# A minibinder for Zinc finger BED domain-containing protein 4

The target is Zinc finger BED domain-containing protein 4 from Clupeocephala.

Target sequence: MVRDALKVMKATLDKVKGMVEFFHKSTRATEKLKSTQRQMDMPELRLKQDCATRWNSTLYMLKRVLESKDAIISTLALINAHIDALDQEEWEALQETCTVLELFEQVTVEISSERYI

Starting binder sequence: HDEAERAREVRRLELIKGFVGADLAPLDEEQEEMVREIARDVARRRREESGEEPTEEEEEREYRRLKRKAERKFGEAGEKGEARIRELQAEIDQ

This is the structural model for those sequences.
């Protein structure tokens, strides 16, 4: 049973959700993120919140966070945010997890394509 | 061989198992509803020129076909995810 692994994963997921929520609730933090992304020649993308009613929303939230990793880390340091940071193992696990979840997204795309045949 | 690196690898694998395990379940209610909606759209497309809504029998036929396809495809994705976890576990065990 993966019960203990699910508890460890939930702690990491909660960190990610909290970080995303922090940016969404703070115009100042959001503007600083955009500025940091611009300085790093990264796309100025908003973070995506997880939506409980969509099974693939976790994937999209995680992918956007990974795309913005360096800008997020820099921004949180610049504004001295008091939120739990992800460590290296957590960042690496998110990357591998997205690789696996992408397989499920591909199935969704394939099934949805039936609409347009 | 570094004990600290091995401990980090084990923790990373446990995180990955948690995420993957949550998504390897059989079709959940959301996935079933998605298949239902797609089946209705497929049945409606077959009636495209008439503009009429499909019958319940037409929708149910497409739903059963798409559900079988979805179960097979999600099962294949799950098997690939489990294989990846086995690869990572084997790397740690060496």
């Amino acid at each position: 049973m993966v019960r203990d692994a699910l508890k460890v994963m939930k702690a990491t997921l909660d960190k990610v959700k909290g970080m995303v929520e922090f940016f969404h609730k703070s115009t100042r933090a959001t503007e600083k993120l955009k500025s940091t992304q611009r300085q790093m020649d990264m796309p100025e993308l908003r973070l995506k919140q997880d939506c409980a009613t969509r099974w693939n929303s976790t994937l999209y939230m995680l992918k956007r966070v990974l795309e913005s990793k360096d800008a997020i880390i820099s921004t949180l340091a610049l504004i001295n945010a008091h939120i739990d940071a992800l460590d290296q193992e957590e960042w690496e696990a998110l990357q591998e997890t997205c690789t696996v979840l992408e397989l499920f997204e591909q199935v969704t795309v394939e099934i949805s394509s039936e609409r347009y045949i | 061989h570094d004990e600290a690196e091995r401990a980090r690898e084990v923790r990373r694998l446990e995180l990955i198992k948690g995420f993957v395990g949550a998504d390897l379940a059989p079709l959940d209610e959301e996935q079933e509803e998605m298949v239902r909606e797609i089946a209705r759209d497929v049945a409606r497309r077959r009636r495209e020129e008439s503009g009429e809504e499909p019958t319940e029998e037409e929708e149910e036929r497409e739903y059963r076909r798409l559900k079988r396809k979805a179960e097979r495809k999600f099962g294949e994705a799950g098997e690939k995810g489990e294989a990846r976890i086995r690869e990572l576990q084997a790397e740690i065990d060496q």

All structures and effects described here are a model's predictions, plausible but never checked by measurement.

## 1. Binder position 66

The first candidate changed L to F at position 66, in the binder's second helix, where leucine packed against target E114. It scored below the starting design and was dropped. F66 still touched E114, but binder V42 and R65 lost their contacts with that residue, and binder D41 stopped packing on target R115. The larger ring may have crowded its neighbors.

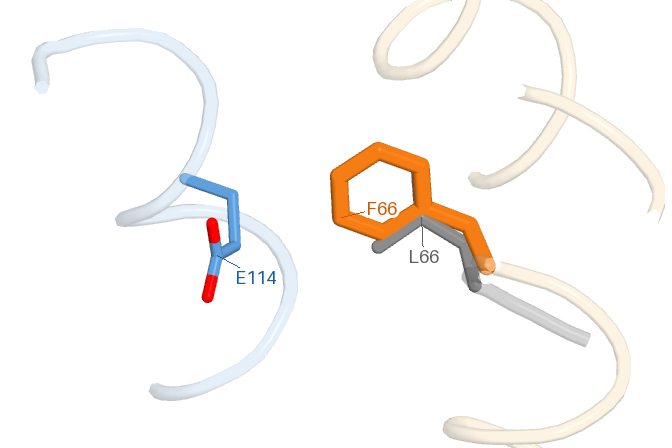
L to F at position 66 beside target E114, with the old side chain gray, the new one orange and the target blue. The close-ups each come from a single predicted structure, whose polar contacts are dashed; only those that persist from model to model count as bonds in the text.

## 2. Binder position 15

In the first helix, L15 lay against target V8, E90 and A93. Substituting L to I at position 15 increased predicted affinity, and this candidate became the working design. Isoleucine kept those partners and added target T12, suggesting that branching nearer the backbone fitted this surface better.

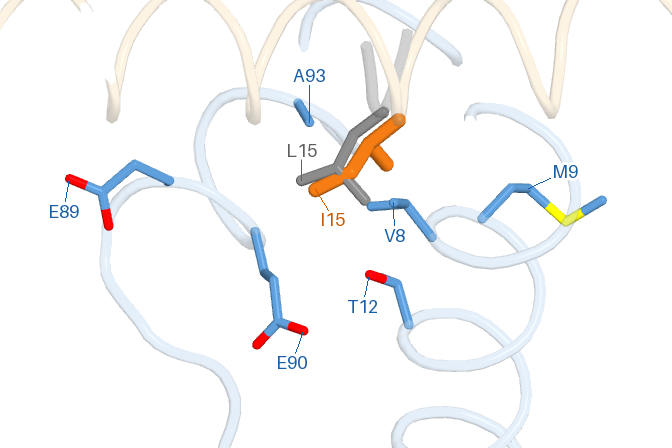
L to I at position 15, with target V8, M9, T12, E89, E90 and A93.

## 3. Binder position 19

F19 sat among target M9, L13, L62, L94 and T97, a largely hydrophobic pocket. The calculation disfavored F to L at position 19, so phenylalanine stayed. Leucine touched only M9 and T97, and was probably too small to reach the pocket's leucines.

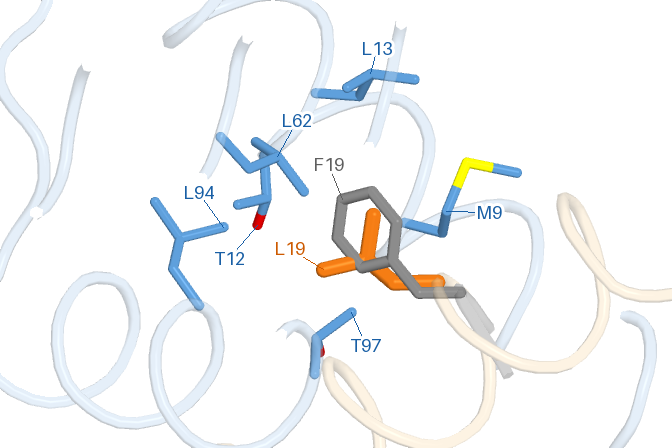
F to L at position 19, with target M9, T12, L13, L62, L94 and T97.

## 4. Binder position 37

This candidate substituted E to D at position 37, where glutamate only grazed target R115. It scored about level with the working design and was not kept. Aspartate made equally little contact, so side-chain length seemed unimportant here. Elsewhere, some packing appeared and a salt bridge between binder E30 and target R54 disappeared, with no net effect.

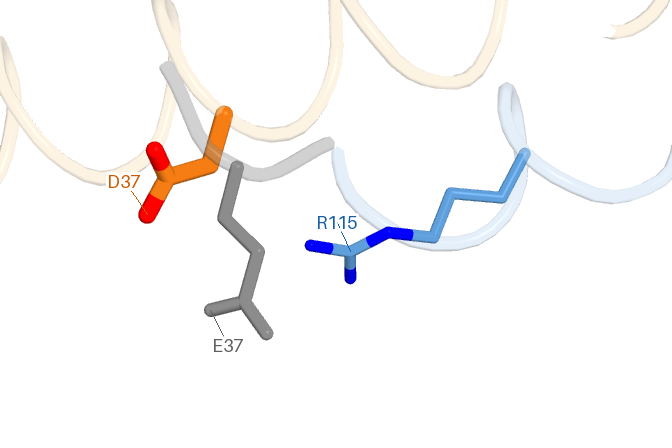
E to D at position 37, near target R115.

## 5. Binder position 11

R11 formed salt bridges with target D87 and E90. With R to Y at position 11, predicted affinity decreased, and arginine was retained. Tyrosine packed on target V8 but gave up both bridges. A neutral ring was probably a poor exchange for a positive charge beside this acidic patch.

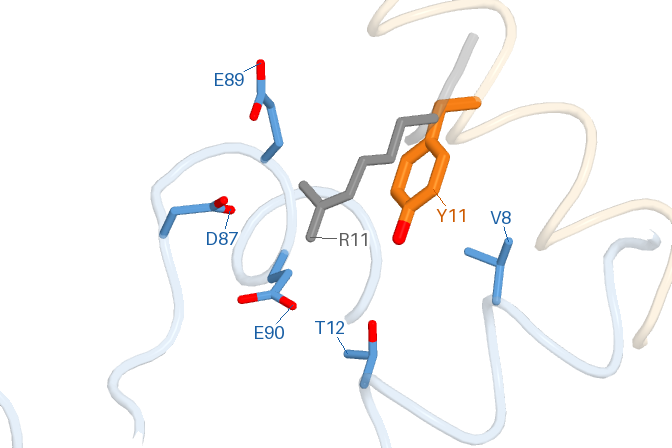
R to Y at position 11, with target V8, T12, D87, E89 and E90.

## 6. Binder position 38

The next substitution was I to P at position 38, where isoleucine touched target I111, S112 and R115. The calculation showed no real preference, and the working design stood. Proline kept only S112, while contacts farther back along the binder helix rearranged. Proline usually strains a helix, and the contacts did not explain why it was tolerated.

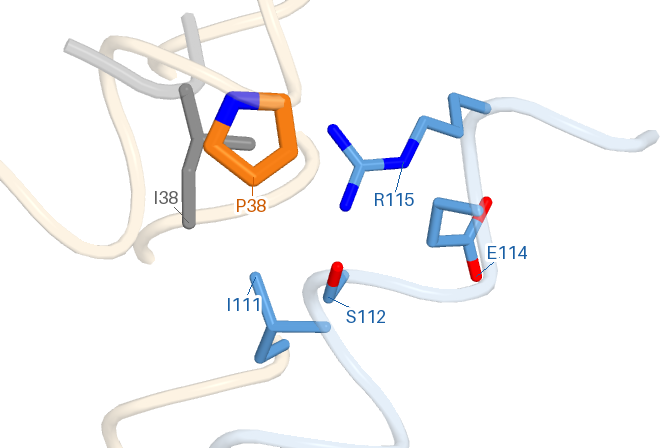
I to P at position 38, with target I111, S112, E114 and R115.

## 7. Binder position 77

A77, in the second helix, rested against target L103 and F104. The candidate with A to I at position 77 scored far below the working design and was discarded. Isoleucine had the same partners, but binder V20 and R84 lost target V100, and binder D23 lost target L101. The extra bulk likely propped open a closely fitted region.

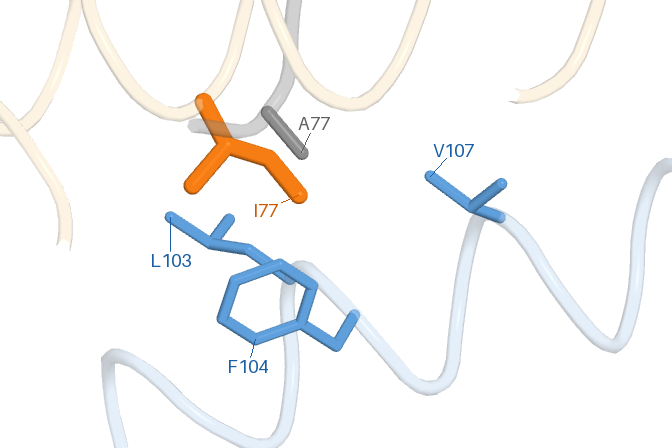
A to I at position 77, with target L103, F104 and V107.

## 8. Binder position 66

This candidate replaced the leucine packed on target E114, changing L to Q at position 66. It was disfavored by the calculation and set aside. Glutamine scarcely reached E114, and binder K69 lost its salt bridge to target E110 and its packing on E110 and I111. Together with the phenylalanine result, this suggested that a medium-sized aliphatic residue helps position the surrounding charged side chains.

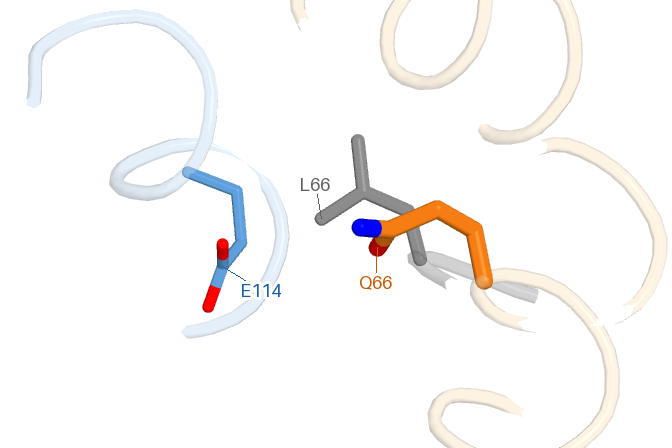
L to Q at position 66, beside target E114.

## 9. Binder position 34

M34 packed on target T108 in the working design. Substituting M to T at position 34 left predicted affinity essentially unchanged, and methionine remained. Threonine instead packed on and hydrogen-bonded to target W55, which binder V35 and F74 also reached. These gains may merely have offset the contacts given up.

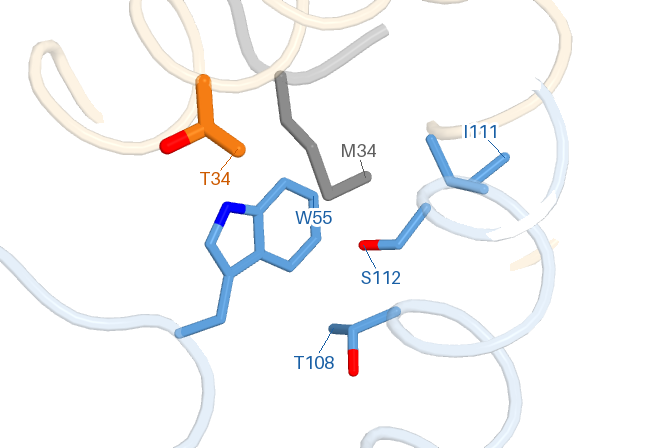
M to T at position 34, with target W55, T108, I111 and S112.

## 10. Binder position 44

R44 had no lasting contact with the target. A candidate with R to K at position 44 scored about the same as the working design and was not adopted. Lysine also stayed clear of the target, which probably explained the indifference.

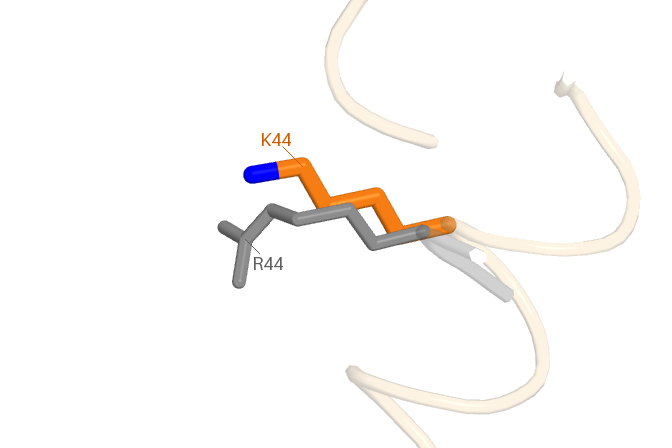
R to K at position 44, with no target residue near enough to show.

## 11. Binder position 23

Next came D to I at position 23, in the first helix, where aspartate lay against target L101. The calculation strongly favored this candidate, which became the working design and carried I15 forward. I23 packed on target W55, T58 and L101. Binder L24 also gained W55 and L101, and binder R11 added a salt bridge to target E89. Replacing a charge with a hydrophobic side chain likely spared the cost of stripping water from aspartate and filled this mostly nonpolar patch.

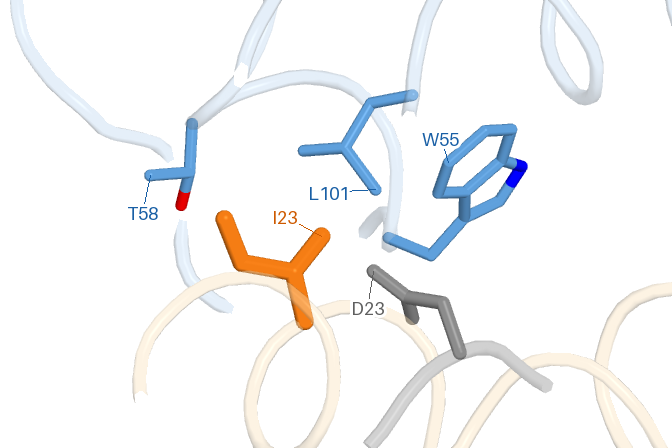
D to I at position 23, with target W55, T58 and L101 and the old binder overlaid on the new pose.

## 12. Binder position 19

In the working design, F19 contacted target M9, T12, L13, L62, L94 and T97. Predicted affinity decreased with F to A at position 19, and the substitution was rejected. Alanine touched only T97. Binder V20 and A22 picked up nearby contacts, but as with leucine, the smaller residue apparently left the pocket underfilled.

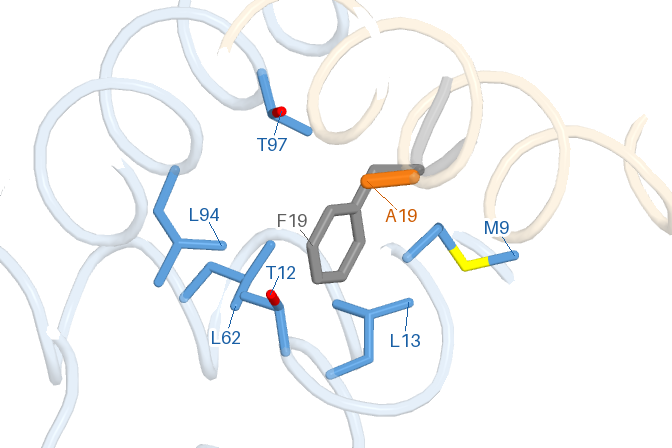
F to A at position 19, with target M9, T12, L13, L62, L94 and T97.

## 13. Binder position 16

This candidate changed I to V at position 16, where isoleucine packed on target A93 and E96. The calculation barely distinguished it from the working design, so I16 stayed. Valine held the same partners, suggesting that isoleucine's extra carbon contributed little.

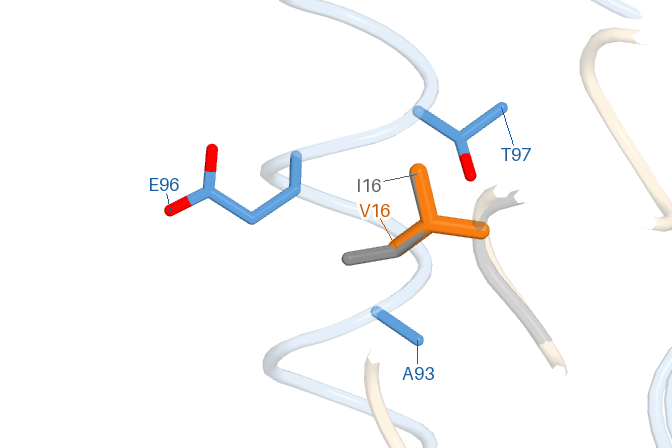
I to V at position 16, with target A93, E96 and T97.

## 14. Binder position 84

R84, in the second helix, made a salt bridge with target E96 and packed on target V100. Predicted affinity held steady after R to K at position 84, and the working design was left alone. Lysine reproduced both interactions, so either long, positive side chain appeared adequate.

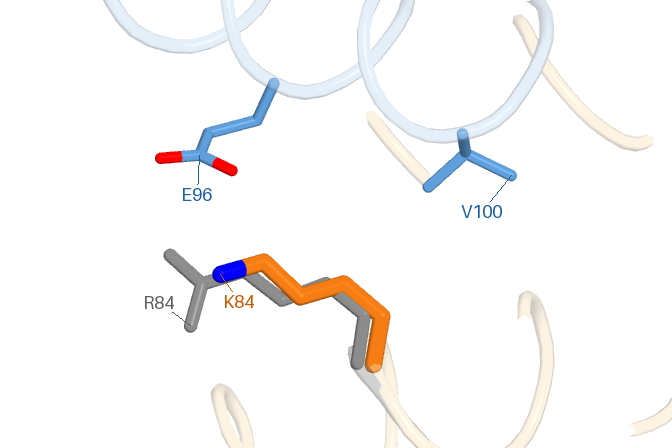
R to K at position 84, with target E96 and V100.

## 15. Binder position 18

G18 only brushed target A5, L6 and M9. The substitution G to T at position 18 was strongly disfavored by the calculation, and glycine was kept. Threonine packed on target A5 and V8, but the binder shifted on the target. Binder R8 lost its salt bridge to target E89, and binder R11 lost those to D87 and E90. There was probably too little room for a branched side chain.

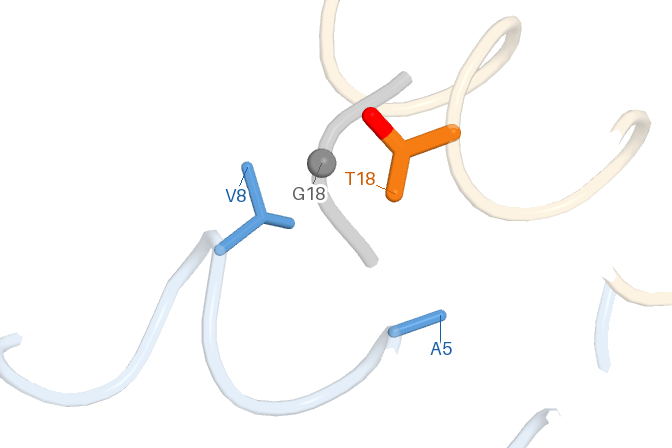
G to T at position 18, with target A5 and V8 and the old binder overlaid on the new pose.

## 16. Binder position 74

F74, in the second helix, packed on target F104 and V107. Changing F to V at position 74 sharply decreased predicted affinity, and the candidate was dropped. Valine kept both partners, but binder I23 lost target W55 and T58, and binder F19 lost target T12. The ring may have supported the first helix's placement as well as covering the target.

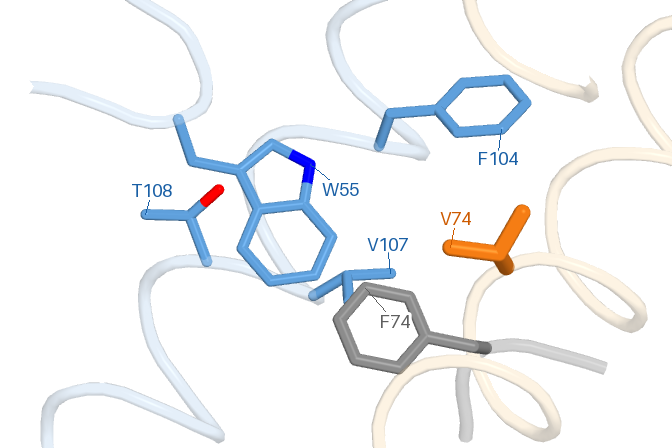
F to V at position 74, with target W55, F104, V107 and T108.

## The resulting design

The best design combined L to I at position 15 with D to I at position 23. It scored far above the start, and its interface was modelled with confidence.

Final binder sequence: HDEAERAREVRRLEIIKGFVGAILAPLDEEQEEMVREIARDVARRRREESGEEPTEEEEEREYRRLKRKAERKFGEAGEKGEARIRELQAEIDQ

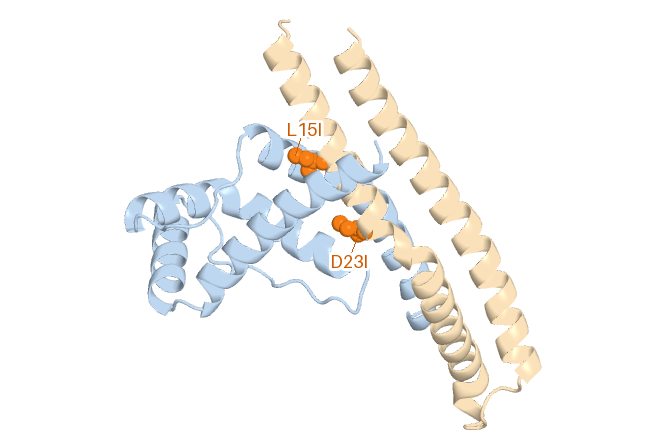
The whole final complex, with the target pale blue, the binder pale orange and the substituted side chains as orange spheres.

## What the target wants from a binder

The predictions favored a hydrophobic center on the binder: isoleucine at 15 against target V8 and T12, phenylalanine at 19 in the pocket of M9, L13, L62 and L94, isoleucine at 23 against W55, T58 and L101, and phenylalanine at 74 against F104 and V107. Shrinking either phenylalanine, or leaving aspartate at 23, was disfavored.

At the edges, they favored positive charge facing acidic target residues, most clearly binder R11 against D87 and E90. Binder R65, K69 and K73 paired with target E110 and E114, though these were never substituted. Nearby, leucine at binder position 66 was preferred to an aromatic or polar replacement.

The calculation also favored keeping binder G18 and A77 small, since branched residues there were heavily penalized even while touching the target. Binder positions 16, 34, 37, 38, 44 and 84 tolerated the single alternative tried at each, without a predicted gain.